A protein strand whose outer edge is exposed offers a partner two things at once: a ladder of backbone groups ready for hydrogen bonds, and side chains that alternate between greasy and polar. The site studied here, on an Asp23/Gls24 family envelope stress response protein from bacteria, had such a strand, with a helix on one side and flexible loops on the other. Valines and asparagines took turns along the strand, the helix presented mostly small hydrophobic residues, and a tyrosine stood in a loop. A binder had to pair with the strand, cover the greasy patches and still satisfy the polar groups between them.

The structures and binding outcomes described here were all calculated; none was tested in the laboratory.

Target sequence: MESRLENPLGQVSISANAIANIVTNATLRCPGVAGMSTKSFTEEIANLLKVESPSRGVEINISEDKVNVNVFVLVSYGTNIPELADLIASNIKSDLEKYTGLIVASVNVNVVGIS

Starting binder, a 68-residue minibinder: SLRERLRELAERLPDGRLRVDEERGRITLEIGEGTRLRLADPDDPALSERAERQFAEAAERMLERAEQ

Co-folded model of the target and the binder:
Amino acid sequence: MESRLENPLGQVSISANAIANIVTNATLRCPGVAGMSTKSFTEEIANLLKVESPSRGVEINISEDKVNVNVFVLVSYGTNIPELADLIASNIKSDLEKYTGLIVASVNVNVVGIS
Amino acid sequence: SLRERLRELAERLPDGRLRVDEERGRITLEIGEGTRLRLADPDDPALSERAERQFAEAAERMLERAEQ
Repeated sequence: MESRLENPLGQVSISANAIANIVTNATLRCPGVAGMSTKSFTEEIANLLKVESPSRGVEINISEDKVNVNVFVLVSYGTNIPELADLIASNIKSDLEKYTGLIVASVNVNVVGIS
Repeated sequence: SLRERLRELAERLPDGRLRVDEERGRITLEIGEGTRLRLADPDDPALSERAERQFAEAAERMLERAEQ
């Protein structure tokens, strides 16, 4: 890819992608998470782009050096969903601070299905 | 219905901790400062019923703690 015409927008995408990867890994490690959704409202956008990244079910917003995280998850049958959501938020906050130093202002855990 | 039970709980909990959005039917429960649990598609009855039951149970526990 060149490189090719990489530019400041490419750098910003890489940085956001790194944050999304950290969030994805923190979420998938939590017991009770069956997967991250491909059926979120963003599935329509993923189909247009024909890429895999939107299928992770992560949305990141950075404002004033604070990070707001939305994750879209499928949860396993029998899971205590509020307890799982608390664990997901804790792991995301811990991992983002550890690897990036960014402050996590909010974590929204969106349950899109039970497996 | 569990949705009616959730609306009752929302009236009893402090403002903003449990919200039932009539426009999209989303249900949001604030678990702790900055952490929110949402049911993203409450119109799927097979999925919503289980999630809504657990949201209601969590909200009831929050209400019991607030009353002590």

The starting binder answered the problem with its third strand and second helix. In the modelled complex, its strand residues G34, R36, R38 and A40 formed backbone hydrogen bonds with target V107, V109 and V111. Binder I31 and L37 covered the target helix around I81, P82, A85 and D86. From the binder's second helix, R50 lay against target Y77, Q54 used its side chain to hydrogen-bond the backbone of T79 and I81, and A58 rested on P82. This was the first baseline.

## Variant 1: L47M

The mutation L47M, in the loop before the binder's second helix, was predicted to bind better than the starting design, and M47 was carried forward. Leucine had touched target G113; methionine instead met I114, the next residue along. Both side chains are hydrophobic and similar in size, so the gain probably came from methionine's more flexible chain settling against a greasier neighbor.

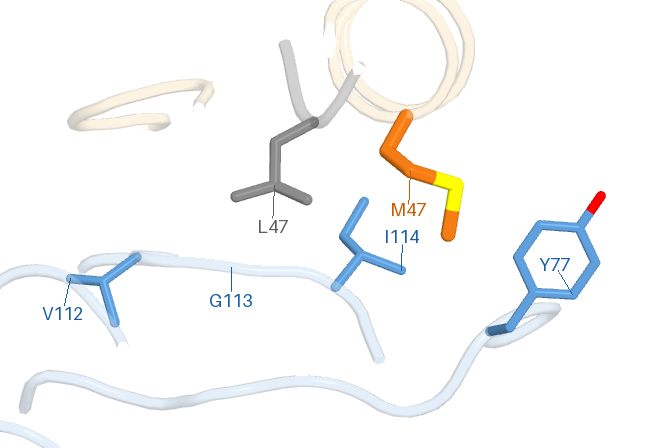
L47M, with the old side chain gray, the new one orange, and target residues Y77, V112, G113 and I114 blue. Throughout, dashed lines are the polar contacts of just the one model drawn; only those that persist from model to model count as bonds in the text.

## Variant 2: M47A

M47A cut the same loop side chain back to a single methyl group. This variant was predicted to bind far worse than the baseline, which kept M47. The methionine had been in contact with target I114, whereas with alanine the model could not commit to any bound arrangement. The likely reason is size: alanine is too short to replace the hydrophobic contact that methionine made.

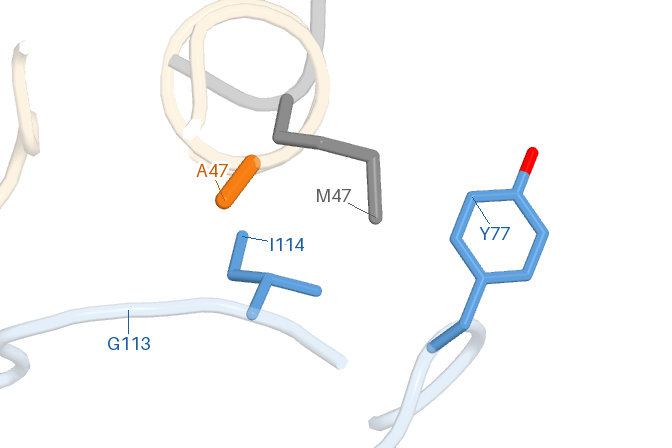
M47A laid onto the earlier design's pose, with target residues Y77, G113 and I114.

## Variant 3: T35V

T35V, at the start of the binder's third strand, was far less likely to bind, by the model, and T35 stayed. In the baseline, T35 touched target A89 and hydrogen-bonded to K93. Valine has nearly the same shape as threonine but no hydroxyl, so it could have kept the first contact but not the second. Loss of that polar partner for K93 is a plausible cause, though the model gave no trustworthy complex in which to check it.

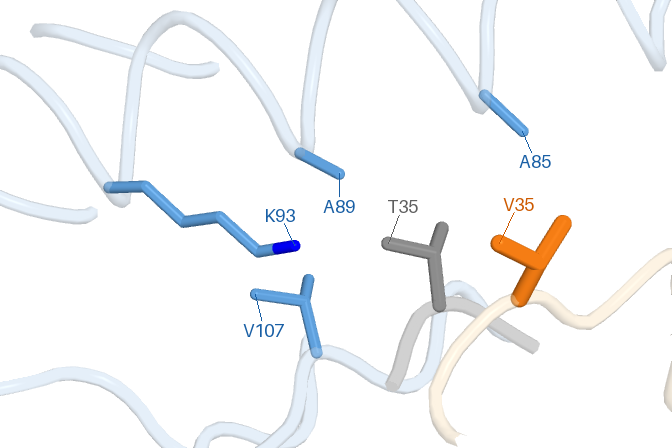
T35V laid onto the earlier design's pose, with target residues A85, A89, K93 and V107.

## Variant 4: A58S

The mutation A58S added one hydroxyl group to a residue on the binder's second helix, and the variant was predicted to bind far worse. The baseline kept A58, whose methyl group sat against target P82. A polar group may suit that greasy contact less well, but so small a change does not obviously account for so large a drop. No reliable pose emerged for S58, so the contacts leave the result largely unexplained.

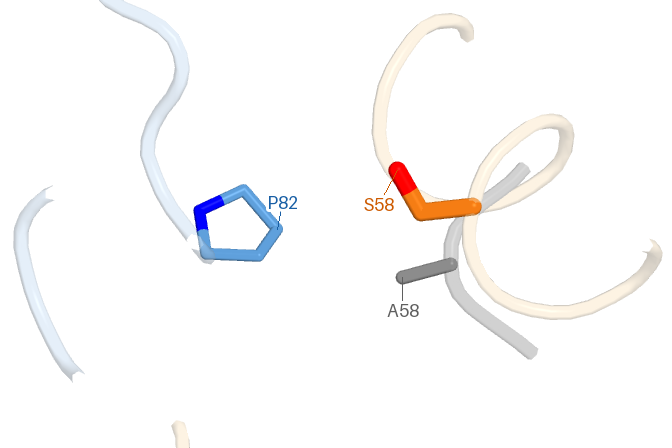
A58S laid onto the earlier design's pose, with target residue P82.

## Variant 5: R50A

R50A, also on the second helix, removed a long, charged side chain. By the model, the variant was much less likely to bind, so R50 remained in the baseline. Arginine had lain against the ring of target Y77, and alanine probably cannot reach that far. With A50 the prediction no longer held the two proteins together in a convincing way.

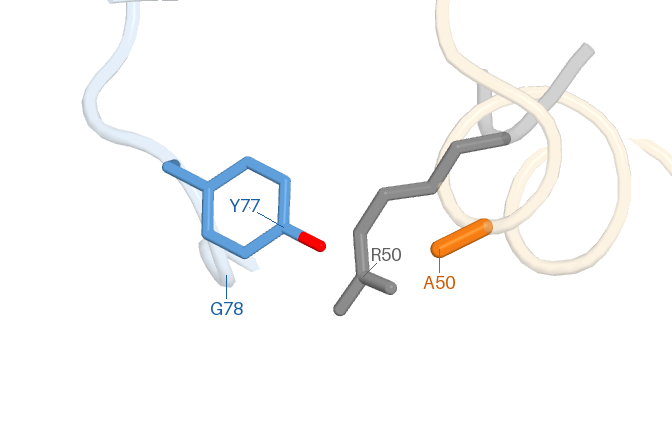
R50A laid onto the earlier design's pose, with target residues Y77 and G78.

## Variant 6: R38N and M47Y

R38N, in the middle of the third strand, was combined with M47Y in the loop. The pair was predicted to bind far worse, and neither mutation was kept. In the baseline, the R38 side chain lay along target N108 and N110 while its backbone bonded to V109 and V111; M47 touched I114. The variant yielded no dependable complex. Asparagine is much shorter than arginine and may have given up the contacts along the strand, but tyrosine changed the loop at the same time, so the blame cannot be divided.

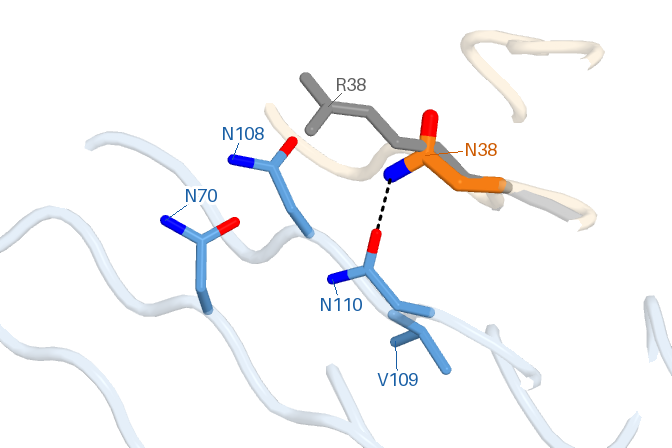
R38N, with target residues N70, N108, V109 and N110.

## Variant 7: A40I

A40I placed a large hydrophobic side chain near the end of the third strand, and the variant was predicted to bind far better. I40 joined M47 in the baseline. A40 had contributed only backbone hydrogen bonding with target V111. Isoleucine kept that pairing and added side-chain contact with N110, V111 and V112, so the likeliest reason is extra hydrophobic cover over the valines. Elsewhere, R38 gained hydrogen bonds to N70 and N110, and Q54 now touched I81.

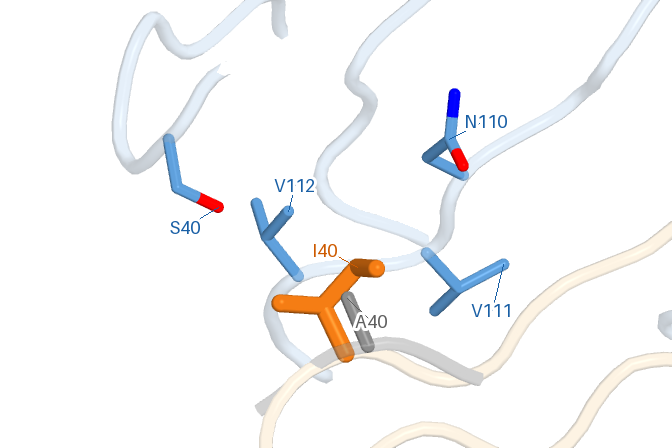
A40I, with target residues S40, N110, V111 and V112.

## Variant 8: L37V and M47A

L37V, on the third strand, was tried together with M47A. The model put this variant level with the baseline, which stayed unchanged. V37 kept its contact with target A85 but lost those that L37 had made with I81 and P82. A47 touched I114, where M47 had met V111 and G113. Binder F55 moved into contact with I81 and P82, which may have made up for the smaller valine. M47A had been very costly in the earlier baseline, yet here, beside I40 and V37, it came without a predicted net loss.

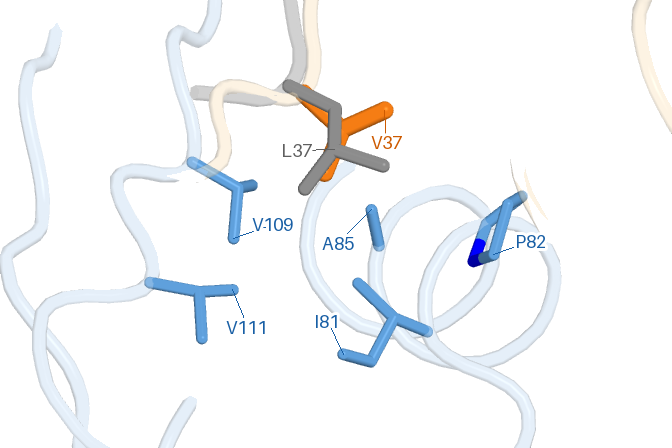
L37V, with target residues I81, P82, A85, V109 and V111.

## Variant 9: I40V and S48M

This variant joined I40V on the third strand to S48M in the loop, and it was predicted to bind far worse. The baseline kept I40 and S48. V40 held the backbone pairing with target V111 and still touched V112, but its side chain no longer reached N110 or V111. S48 had made only slight contact with I114, and M48 made none that lasted. Valine's smaller size could explain part of the fall, although S48M was never tested alone.

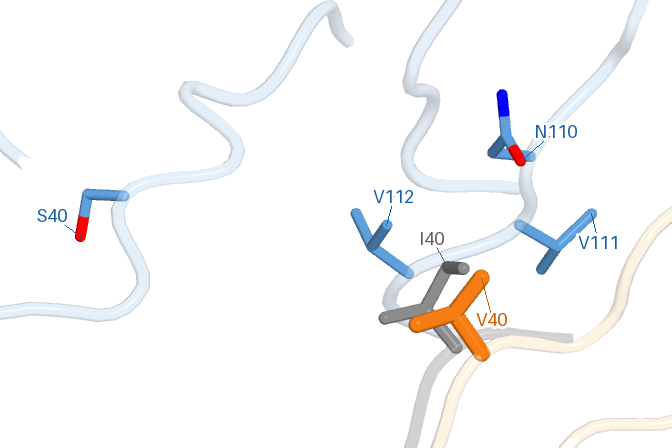
I40V, with target residues S40, N110, V111 and V112.

## Variant 10: Q54E

Q54E exchanged a neutral side chain on the second helix for a negatively charged one of almost the same size. The variant was far less likely to bind, by the model, and Q54 stayed. Glutamine had hydrogen-bonded to the backbone of both T79 and I81 and touched N80, I81 and P82. Glutamate kept only the hydrogen bond to the backbone of I81. The lost link to T79 probably mattered, and a new contact between R50 and Y77 did not compensate.

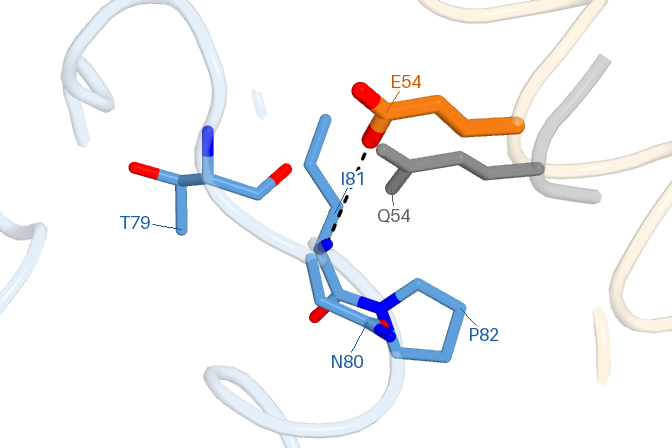
Q54E, with target residues T79, N80, I81 and P82.

## Variant 11: G25D and Q54E

Here Q54E was paired with G25D, on the binder's second strand. The variant was predicted to bind far worse than the baseline, which was left as it was. Neither G25 nor D25 made lasting contact with the target. E54 again lost its hydrogen bond to the backbone of T79, though it kept the one to I81 and some contact with that residue's side chain. Since Q54E alone had already been predicted to do great harm, it is the likelier source, but G25D was not tested separately.

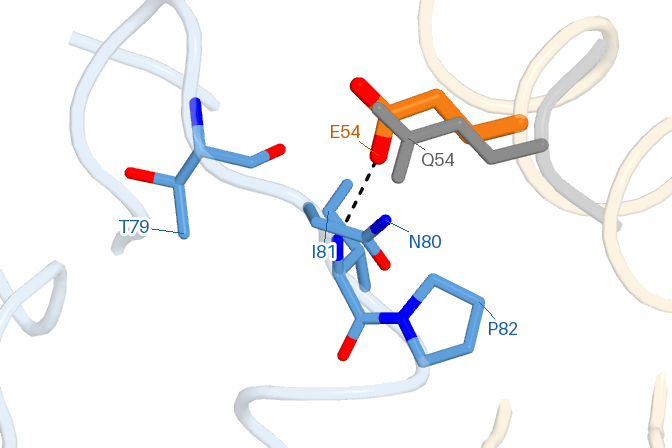
Q54E from the variant that also carried G25D, with target residues T79, N80, I81 and P82.

## Variant 12: R26Y and R36M

R26Y, on the second strand, and R36M, on the third, were predicted together to bind worse, and both arginines stayed. R36 had paired its backbone with target V107 and V109 and hydrogen-bonded to N108. M36 kept the backbone pairing but only leaned against N108, as its hydrophobic side chain could not replace that hydrogen bond. This may explain the loss, though R38 also gave up contacts with N70 and N108. R26 had met the target only lightly, and Y26 made no stable contact.

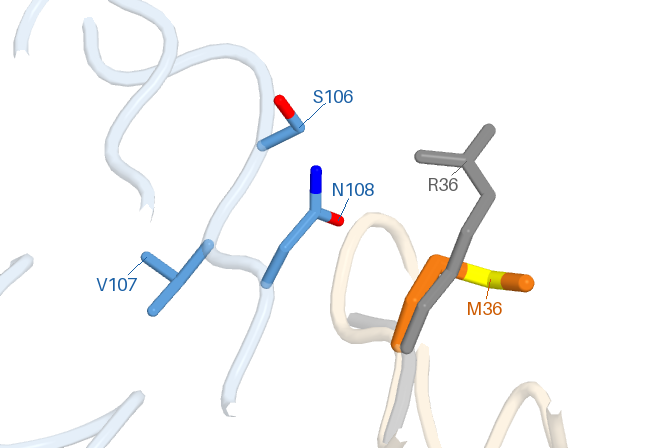
R36M, with target residues S106, V107 and N108.

## Variant 13: A51D

A51D introduced a negative charge on the second helix, and by the model the variant was far less likely to bind. A51 was retained. It had made only light contact with target I81, but it sat where the helix faces the target. A charged group next to a hydrophobic isoleucine is a plausible reason for the loss. No credible bound structure was found for D51 that could confirm it.

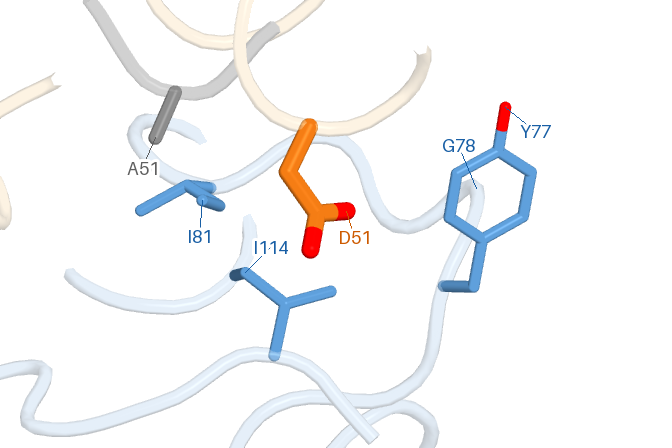
A51D laid onto the earlier design's pose, with target residues Y77, G78, I81 and I114.

## Variant 14: R26V

R26V, on the second strand, left predicted binding essentially unchanged, and the baseline kept R26. Arginine had grazed target F41 and E43. Valine touched I45 and L48 instead, and binder R24 and R38 found further contacts nearby. These lay away from the main strand-and-helix site, which may be why they brought no predicted advantage.

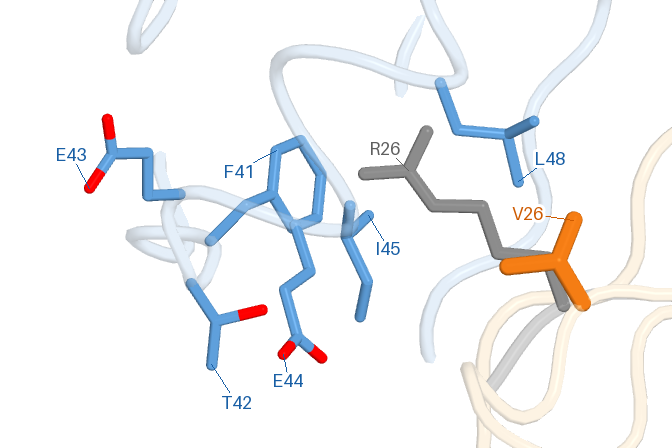
R26V, with target residues F41, T42, E43, E44, I45 and L48.

## Variant 15: R50Y and Q54E

R50Y and Q54E changed two neighboring positions on the second helix, and the variant was predicted to bind better. Y50 and E54 both entered the baseline, beside M47 and I40. R50 had touched only target G78; Y50 met Y77, G78, I81 and I114, and its side chain hydrogen-bonded to the backbone of G78 and T79. E54 kept its hydrogen bond to the backbone of I81 but, as before, lost the one to T79. Y50 probably made up for that loss with its own bond there. R50Y was not tried alone, so the gain belongs to the pair.

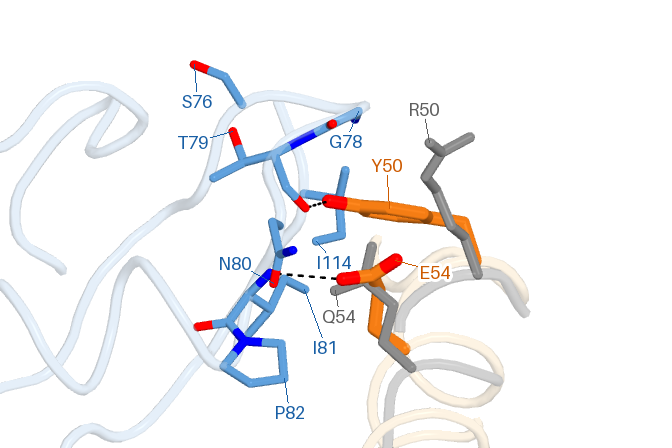
R50Y and Q54E, with target residues S76, G78, T79, N80, I81, P82 and I114.

## Variant 16: R36Y and I40P

R36Y and I40P both altered the third strand, and together they were predicted to bind far worse. The baseline kept R36 and I40. Y36 held the backbone pairing with target V107 and V109 and touched S106 and N108, but lost arginine's hydrogen bond to N108. P40 lost the backbone hydrogen bonding with V111 and nearly all its side-chain contact. Proline lacks the backbone N–H that strands use for pairing, which makes it a likely culprit, though the two mutations were not separated.

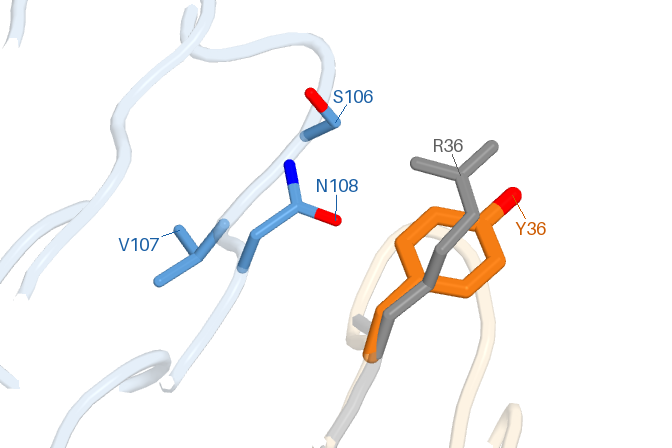
R36Y, with target residues S106, V107 and N108.

## Variant 17: R26E

R26E reversed the charge at this second-strand position, and the model saw no real difference in binding. R26 stayed. Neither arginine nor glutamate held a steady contact with the target, so a change even of charge probably had little to act on. I40 gained a contact with target V111, without a predicted benefit.

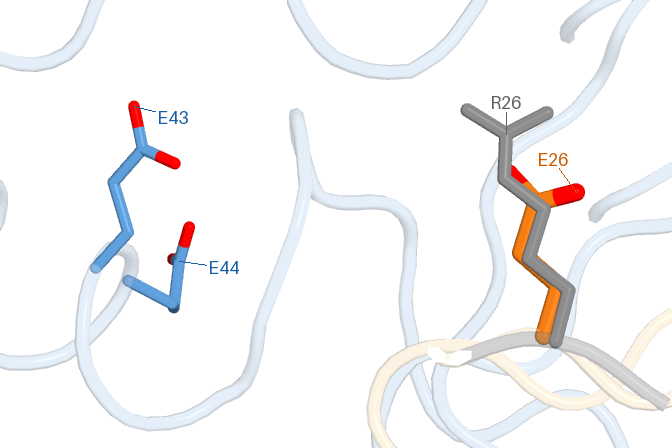
R26E, with target residues E43 and E44.

## What this target wants from a binder

The best design was the variant that introduced R50Y and Q54E, which also carried L47M and A40I. It was predicted to bind far better than the starting binder, with a confidently modelled interface.

Final binder: SLRERLRELAERLPDGRLRVDEERGRITLEIGEGTRLRLIDPDDPAMSEYAEREFAEAAERMLERAEQ

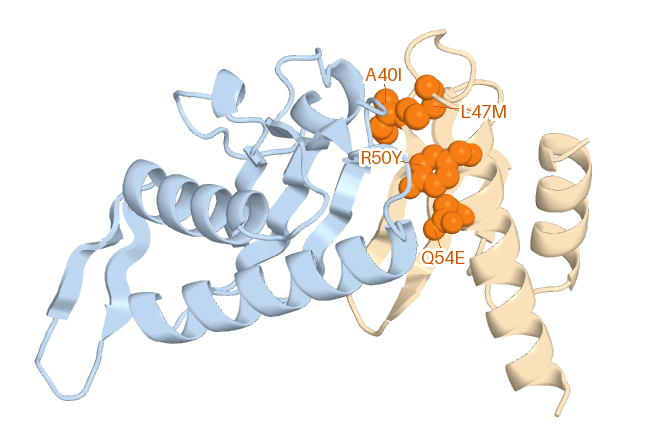
The whole final complex, with the target pale blue, the binder pale orange, and the side chains that differ from the start shown as orange spheres.

The predictions favor a binder strand that pairs with target V107, V109 and V111 through its backbone and uses its side chains for what lies between and beyond them. Position 40 favors a large aliphatic residue: isoleucine far outdid alanine, while valine and proline fell well short in variants that each carried a second mutation. Positions 36 and 38 favor arginine, which can reach the asparagines N108, N110 and N70, though every replacement there was tested in company. Threonine suits position 35, by A89 and K93, better than valine does.

Position 37 calls for a hydrophobic residue over I81, P82 and A85, and valine may serve where F55 can help. Position 47 favors flexible, greasy methionine near V111 to G113, although the penalty for alanine depended on the rest of the design.

On the helix, position 50 wants a side chain with reach. Arginine served, alanine failed, and tyrosine did best, alongside E54. Position 54 should hydrogen-bond to the loop backbone at T79 and I81; glutamine does this alone, and glutamate looked acceptable only with Y50. Positions 51 and 58 favor small, nonpolar alanine, with charge to be avoided at 51 and even a hydroxyl at 58. Position 26, at the edge, tolerated valine or glutamate without gain, so effort is better spent on the strand and helix that meet the target.